Mutations in an antibody Fv against a Bacillaceae thioredoxin

The target is a thiol-disulfide isomerase/thioredoxin from Bacillaceae: MELKKVTLEEAKEGIEQKRLYFLYLYGTNCSVCHALLPQVEDVLKDFPQITREKLNVHEIPEAAGAFSVFTIPVLLLYVNGKESIREARFVNIESFRSSLNRIVTLLD

The starting Fv is: VH: QVQLVQSGAEVKKPGASVKVSCKASGYTDTDDAIHWVRQAPGQGLEWVGWISAEFSLIFYAQKFRGRVTMTRDTSISTAYMELSRLRSDDTAVYYCARVEIIDNNVILDYWGRGTLVTVSS VL: QAVLTQPPSVSGAPGQRVTISCTGSSSNSFRILKVHWYQQLPGTAPKLLIYGNNLRPSGVPDRFSGSKSGTSASLAITGLQAEDEADYYCQSKVRRTFVWVFGGGTQLTVL

In silico complex, binder last:
């Protein structure tokens, strides 16, 4: 339920090894990230097949380059190591839920 | 009603490449996943691969990896399949088919008429 | 490698019942995979006939039915008609992948 905090190397491992891997990119003192995270966690409850983790880009500056992060929060879904969903800037949680429903159904 | 209009028949020599197009026309919804399936003369259906532009996903059958490239141009609702280093046993009808999702089942509900690719020396 | 095995041909007289089997290879977990069936009339593209093991899309007569048990799926056609003369393909995916597989196809002849 709660997203596990990971290092950059752990996130890269998750992307490479997991069929469906979700990464929440956030920062320290990001009030928008704080407010959005519970909503993301709620959406993901309906998708137990998705591995879910979070990474603090303020603690790991090289992660911004690694994931092309220009603003926070960023929501990433990887399928077999390929970035398939990216939500940033004006995150619409119901749009994110809809995209997860479509991609999981398409892949099942 | 969705229609998938495929490019015309092609005759190629061994070693050449072919690029088949598949244009969606008529009413379409949000799902844009396209499968390619081929059928050699007198043979069964053989799955080649599928592509989704929305999710940036492409999957190929192992047999075709390294020789097939699938692309989409969503601005003109067209999918492409390119097969390189053609051999005589690549002679087949190549179908495109659009995914439909019914009761959480992914099926191929709309099919093009097929494109005959003949590879002869 | 995943393989779906179908008999190459089956035949029946008008009005009779025929079945077409689709058997998964021992190397795959076919038991939990969904099986779909496609009909291909001569000279035409395939058409969806049965999805999700046993569900009929709108417009498919109820004399077509599907079932699945263990490592085998079956398409049954009752009240056989001349127009049913076609090739029939089962289709599934390779478990834990996003790769599809068709069965080898079954030619139905109506005598």
């Amino acid at each position: 339920m709660e997203l596990k905090k990971v290092t950059l190397e752990e996130a890269k491992e998750g992307i490479e090894q997991k069929r469906l891997y979700f990464l929440y990119l956030y920062g320290t003192n990001c009030s928008v990230c704080h407010a959005l995270l519970p909503q993301v966690e709620d959406v993901l409850k309906d998708f137990p097949q998705i591995t879910r983790e979070k990474l603090n880009v303020h603690e790991i500056p090289e992660a911004a380059g690694a994931f092309s992060v220009f603003t926070i929060p960023v929501l990433l879904l990887y399928v077999n190591g390929k970035e398939s969903i990216r939500e940033a800037r004006f995150v619409n949680i119901e749009s994110f839920r809809s995209s997860l429903n479509r991609i999981v159904t398409l892949l099942d | 009603q969705v229609q998938l209009v495929q490019s015309g028949a092609e005759v190629k020599k061994p070693g050449a490449s072919v690029k088949v197009s598949c244009k969606a026309s008529g009413y379409t919804d949000t799902d844009d996943a396209i499968h390619w399936v081929r059928q050699a003369p007198g043979q069964g259906l053989e799955w080649v691969g599928w592509i989704s532009a929305e999710f940036s996903l492409i999957f190929y059958a192992q047999k075709f990896r390294g020789r097939v490239t699938m692309t989409r141009d969503t601005s003109i609702s067209t999918a492409y399949m390119e097969l390189s280093r053609l051999r005589s046993d690549d002679t087949a009808v190549y179908y495109c088919a659009r995914v439909e999702i019914i009761d959480n089942n992914v099926i191929l509900d709309y099919w093009g008429r097929g494109t005959l690719v003949t590879v002869s020396s | 490698q995943a393989v779906l095995t179908q008999p190459p041909s089956v035949s029946g007289a008008p009005g009779q019942r025929v079945t077409i089997s689709c058997t998964g290879s021992s190397s795959n977990s076919f038991r939990i995979l969904k099986v779909h069936w496609y009909q291909q009339l001569p000279g035409t593209a395939p058409k969806l006939l049965i999805y999700g093991n046993n569900l009929r899309p709108s417009g498919v007569p109820d004399r077509f039915s599907g079932s699945k048990s263990g490592t085998s799926a079956s398409l049954a056609i009752t009240g056989l008609q001349a127009e049913d003369e076609a090739d029939y393909y089962c289709q599934s995916k390779v478990r834990r992948t996003f790769v599809w597989v068709f069965g080898g196809g079954t030619q139905l002849t109506v005598l």

H: and L: mark the antibody's heavy and light chains, and unprefixed residues belong to the target. Numbering is sequential along each chain rather than following an antibody scheme.

The site spans a helix carrying Arg102, Ile103, Thr105, Leu106 and Leu107, strand residues including Val79 and Lys82 to Ile85, and loop residues Arg19, Asn80 and Asp108. The starting Fv meets it through CDR-H2, CDR-H3 and CDR-L3. Each mutant is built on and compared with the incumbent, the best design so far. All structures and binding changes here are computed, with no measurement to confirm them.

With H:S56N, binding is predicted to stay about flat. The CDR-H2 serine only grazes Lys82 and Glu83, whereas the longer asparagine rests against Lys82 and makes a backbone hydrogen bond with it. The added contact brings no clear benefit, so the starting design stays.

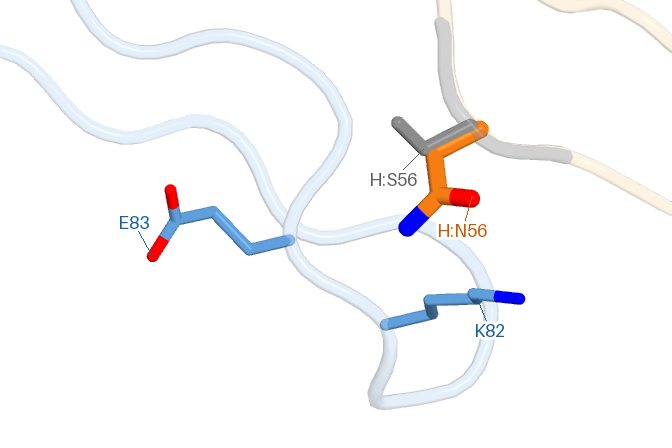
H:S56N beside Lys82 and Glu83, with the old side chain gray, the new one orange and target residues blue. Only one of the repeated predictions is pictured each time, with dashes for its possible hydrogen bonds; the text goes by what most predictions agree on, which may be fewer bonds.

If H:F55L were made, binding would be expected to suffer badly. This CDR-H2 phenylalanine lies against Ile85, Arg102, Ile103 and Leu106 and makes a backbone hydrogen bond to Ser84, bridging strand and helix. The mutant cannot be placed reliably and is dropped. Leucine is hydrophobic too, so the ring's size and shape probably matter.

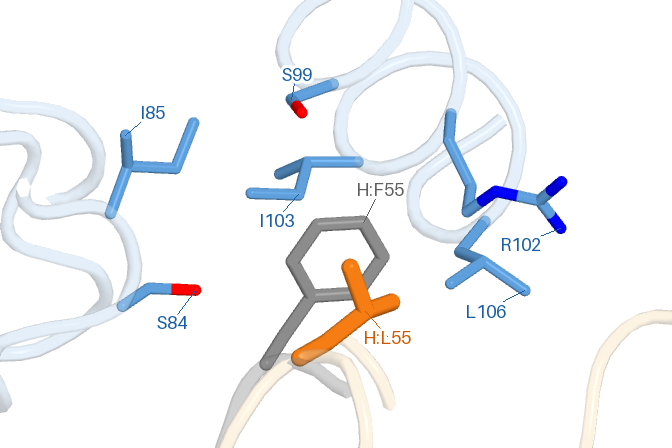
H:F55L with Ser84, Ile85, Ser99, Arg102, Ile103 and Leu106.

H:V106A is modelled as a tighter binder and becomes the incumbent. Alanine keeps valine's contacts with Thr105 and Leu106. Elsewhere, H:Ile101 now reaches Arg102, and L:Lys93 hydrogen-bonds to the Thr105 backbone. The smaller side chain may let CDR-H3 settle more comfortably against the helix.

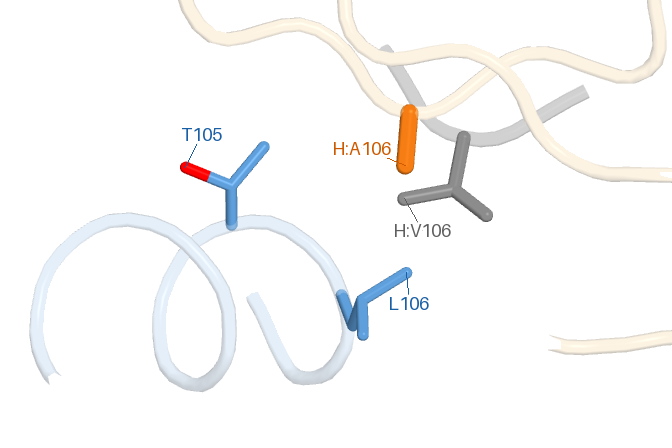
H:V106A beside Thr105 and Leu106.

On this new background, H:S56N is predicted to be roughly affinity-neutral. Asparagine again replaces serine's glancing contacts with a backbone hydrogen bond to Lys82, and H:Leu57 picks up Ser84. The new bond may only repay the cost of displacing water. Serine stays.

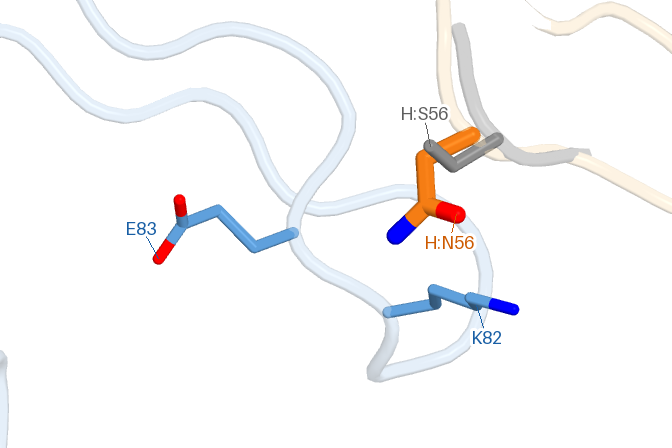
H:S56N with Lys82 and Glu83.

If H:F55L is applied to this incumbent, predicted binding falls steeply. The phenylalanine here presses on Ser84 as well as its earlier partners, and leucine again yields no dependable complex. The gain from H:V106A apparently cannot cover for the missing ring, which is retained.

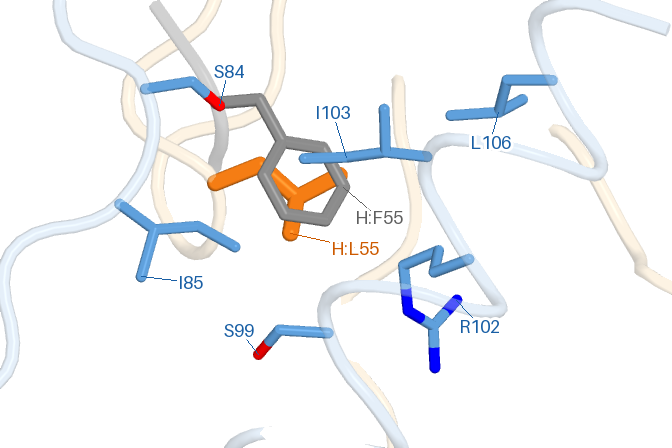
H:F55L among Ser84, Ile85, Ser99, Arg102, Ile103 and Leu106.

L:V99T would be expected to improve binding, and it is carried forward. Threonine is about valine's size, with a hydroxyl replacing a methyl. Neither residue holds a steady target contact at this CDR-L3 position, so the contacts do not explain the gain.

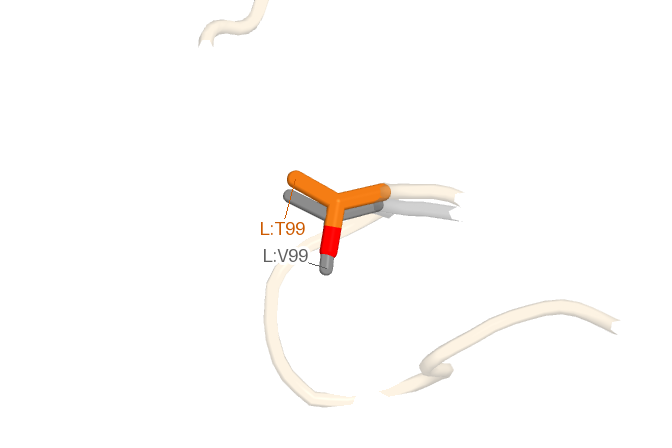
L:V99T, with no target residue close enough to draw.

H:D32P is modelled as binding on a par with the incumbent and is not kept. Neither aspartate nor proline consistently touches the target from this CDR-H1 position. Removing a charge and restricting the backbone seem to be tolerated here.

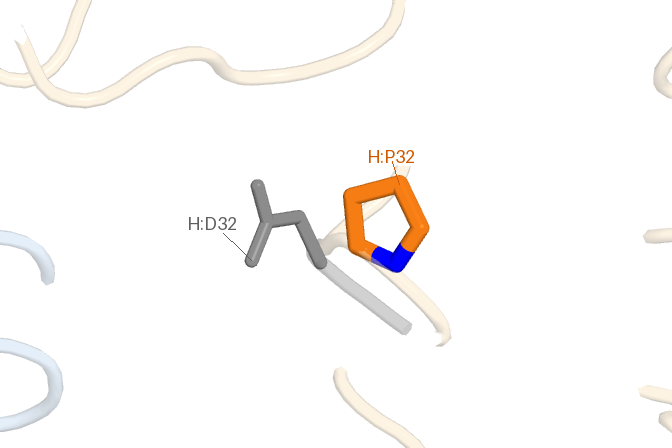
H:D32P, with no target residue within drawing range.

The mutant H:S56N + L:I32R + L:K93S is predicted to be affinity-enhancing, and all three mutations enter the incumbent. H:Asn56 rests on Lys82, which serine only brushed, while L:Arg32 in CDR-L1, like the isoleucine before it, has no stable target contact. In CDR-L3, L:Lys93 lay against Asp108 and hydrogen-bonded to the Thr105 backbone, whereas the shorter serine bonds to the Asp108 backbone. H:Ala33 also gains Leu106, and L:Phe98 loses Leu20.

Because H:S56N alone was neutral twice, the light-chain changes or the combination may be responsible, but no single mutation can take the credit.

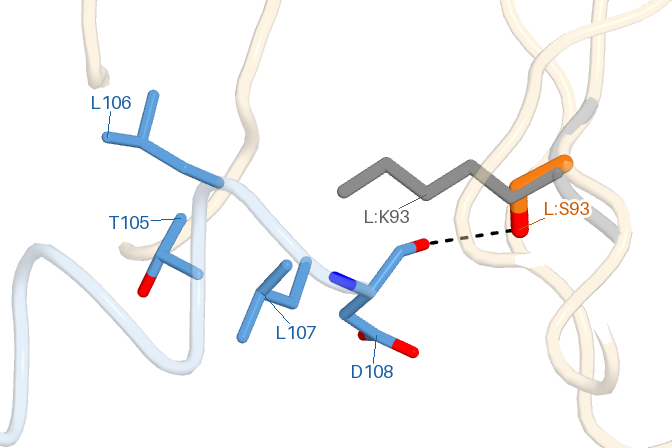
L:K93S with Thr105, Leu106, Leu107 and Asp108.

With H:F59Q, predicted binding drops sharply, so the incumbent stands. The CDR-H2 phenylalanine covers Leu107, while glutamine merely skims Asn80. H:Ala33 loses Leu106, and L:Arg95 loses its backbone hydrogen bond to Arg19. New contacts of H:Leu57 with Ser84, L:Arg96 with Arg19 and L:Phe98 with Leu20 do not compensate. A polar amide is probably a poor partner for Leu107.

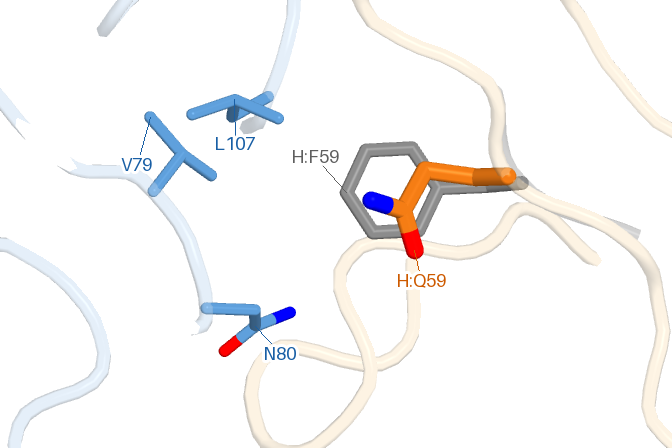
H:F59Q with Val79, Asn80 and Leu107.

If H:F55V + H:I101D + H:N104H were made, binding would be expected to be severely compromised. In the incumbent, H:Phe55 bridges strand and helix, H:Ile101 lies on Arg102, Thr105 and Leu106, and H:Asn104 hydrogen-bonds to Asn101. The mutant has no trustworthy bound structure and is set aside. Losing the ring could suffice, judging by H:F55L, though the two CDR-H3 changes may contribute.

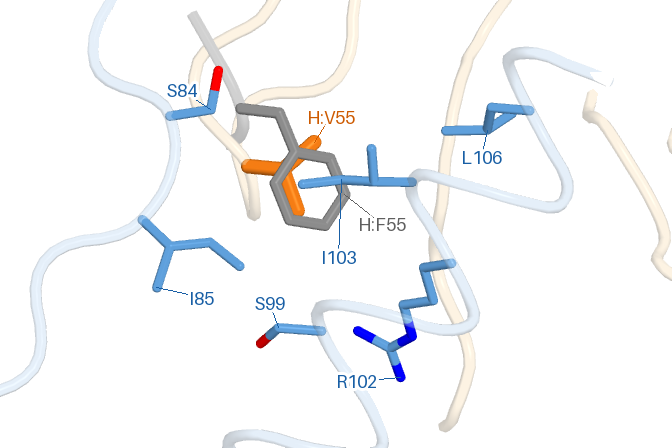
H:F55V with Ser84, Ile85, Ser99, Arg102, Ile103 and Leu106.

H:F55S + H:N104V + H:N105D is modelled as a far looser binder and is discarded. Serine removes the ring, valine cannot make H:Asn104's side-chain hydrogen bonds, and aspartate adds charge where H:Asn105 grazed Thr105. With no reliable placement, the new contacts are unknown. The ring is again the likeliest cause, but the effects are not separated.

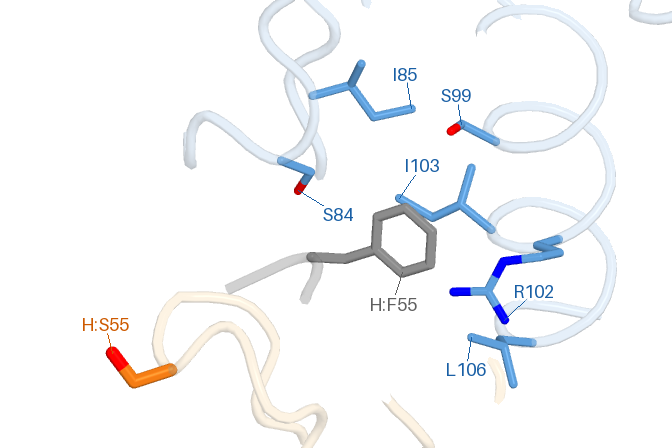
H:F55S laid onto the earlier design's pose, with Ser84, Ile85, Ser99, Arg102, Ile103 and Leu106.

H:D103R is computed to be about affinity-neutral, leaving the incumbent unchanged. Neither side chain keeps a target contact at this CDR-H3 position, which may be why even a charge reversal matters so little.

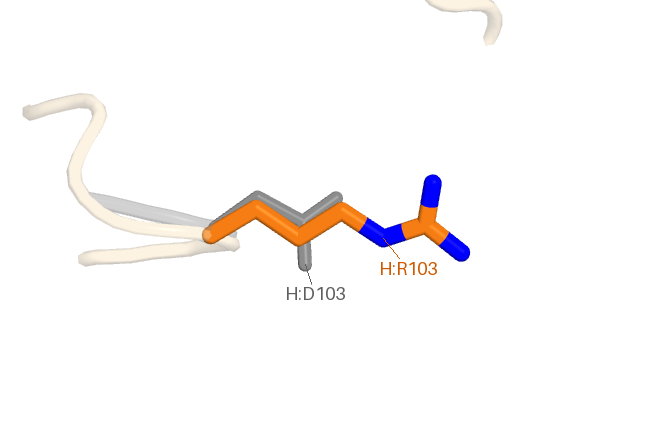
H:D103R, with no target residue near enough to show.

If H:E54W is applied, predicted binding goes down. The CDR-H2 glutamate forms a salt bridge with Arg102, whereas tryptophan hardly reaches Ser84. Both H:Ala33 and H:Ala106 also lose Leu106. Aromatic bulk seems a poor exchange for the charge pair, and glutamate stays.

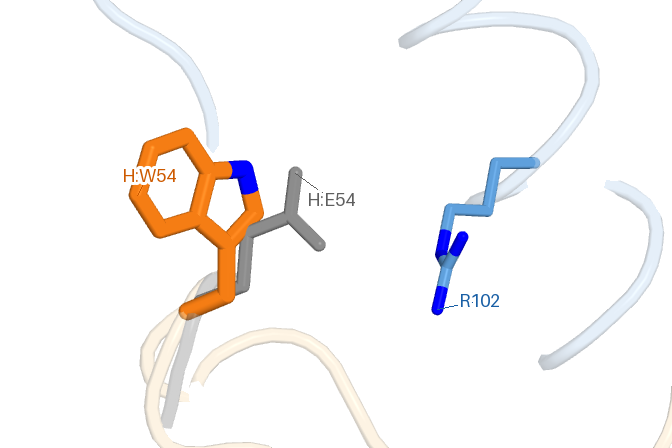
H:E54W beside Arg102.

H:L57K would be expected to weaken binding greatly and is not adopted. The CDR-H2 leucine sits on Val79 and Ile103, and the lysine mutant gives no convincing complex. Pushing a charge against two hydrophobic side chains is a plausible cause.

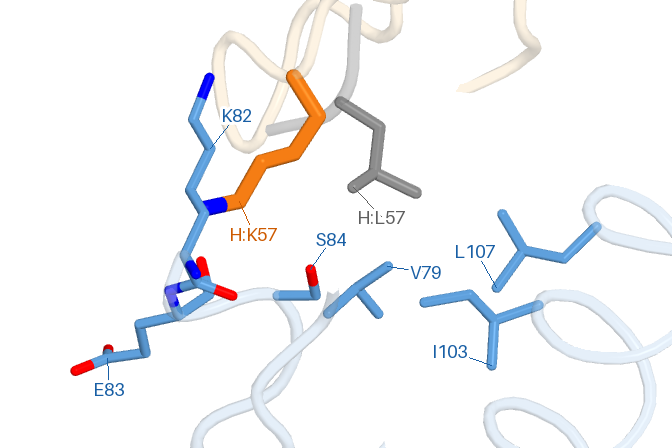
H:L57K laid onto the earlier design's pose, with Val79, Lys82, Glu83, Ser84, Ile103 and Leu107.

H:I101F is modelled as binding about as tightly as the incumbent, so isoleucine remains. Phenylalanine touches the same Arg102, Thr105 and Leu106. This part of the helix appears to accept either hydrophobic residue without rewarding the larger one.

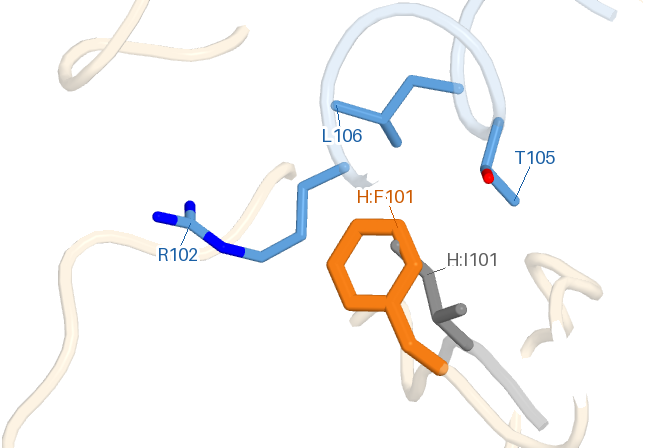
H:I101F with Arg102, Thr105 and Leu106.

The best-ranked design of the series carries H:S56N + H:V106A + L:I32R + L:K93S + L:V99T and is predicted to bind far better than the start, with a confidently modelled interface. Its sequence is: VH: QVQLVQSGAEVKKPGASVKVSCKASGYTDTDDAIHWVRQAPGQGLEWVGWISAEFNLIFYAQKFRGRVTMTRDTSISTAYMELSRLRSDDTAVYYCARVEIIDNNAILDYWGRGTLVTVSS VL: QAVLTQPPSVSGAPGQRVTISCTGSSSNSFRRLKVHWYQQLPGTAPKLLIYGNNLRPSGVPDRFSGSKSGTSASLAITGLQAEDEADYYCQSSVRRTFTWVFGGGTQLTVL

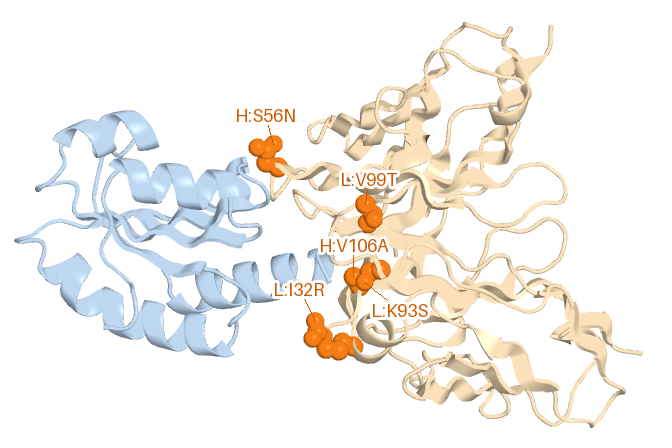
The whole final complex, with the target pale blue, the binder pale orange and side chains that differ from the start as orange spheres.

Against this target, the predictions favor a hydrophobic core supplied by CDR-H2: the H:Phe55 ring between strand and helix, H:Leu57 on Val79 and Ile103, and H:Phe59 on Leu107, with H:Glu54 alongside to pair with Arg102. Over Thr105 and Leu106, they prefer alanine to valine at H:106 and accept isoleucine or phenylalanine at H:101. In the light chain they favor L:Thr99, for reasons the contacts leave open, while L:Ser93 and L:Arg32 are supported only together with H:Asn56. H:Trp50 on Leu106 and Leu107, L:Phe98 on Val79 and Leu107, and the salt bridge from L:Arg95 to Asp108 also feature in the model, but were never varied. The changes to avoid, by these predictions, are shrinking H:Phe55, putting a charged or polar side chain at H:57 or H:59, and trading the H:Glu54 salt bridge for bulk.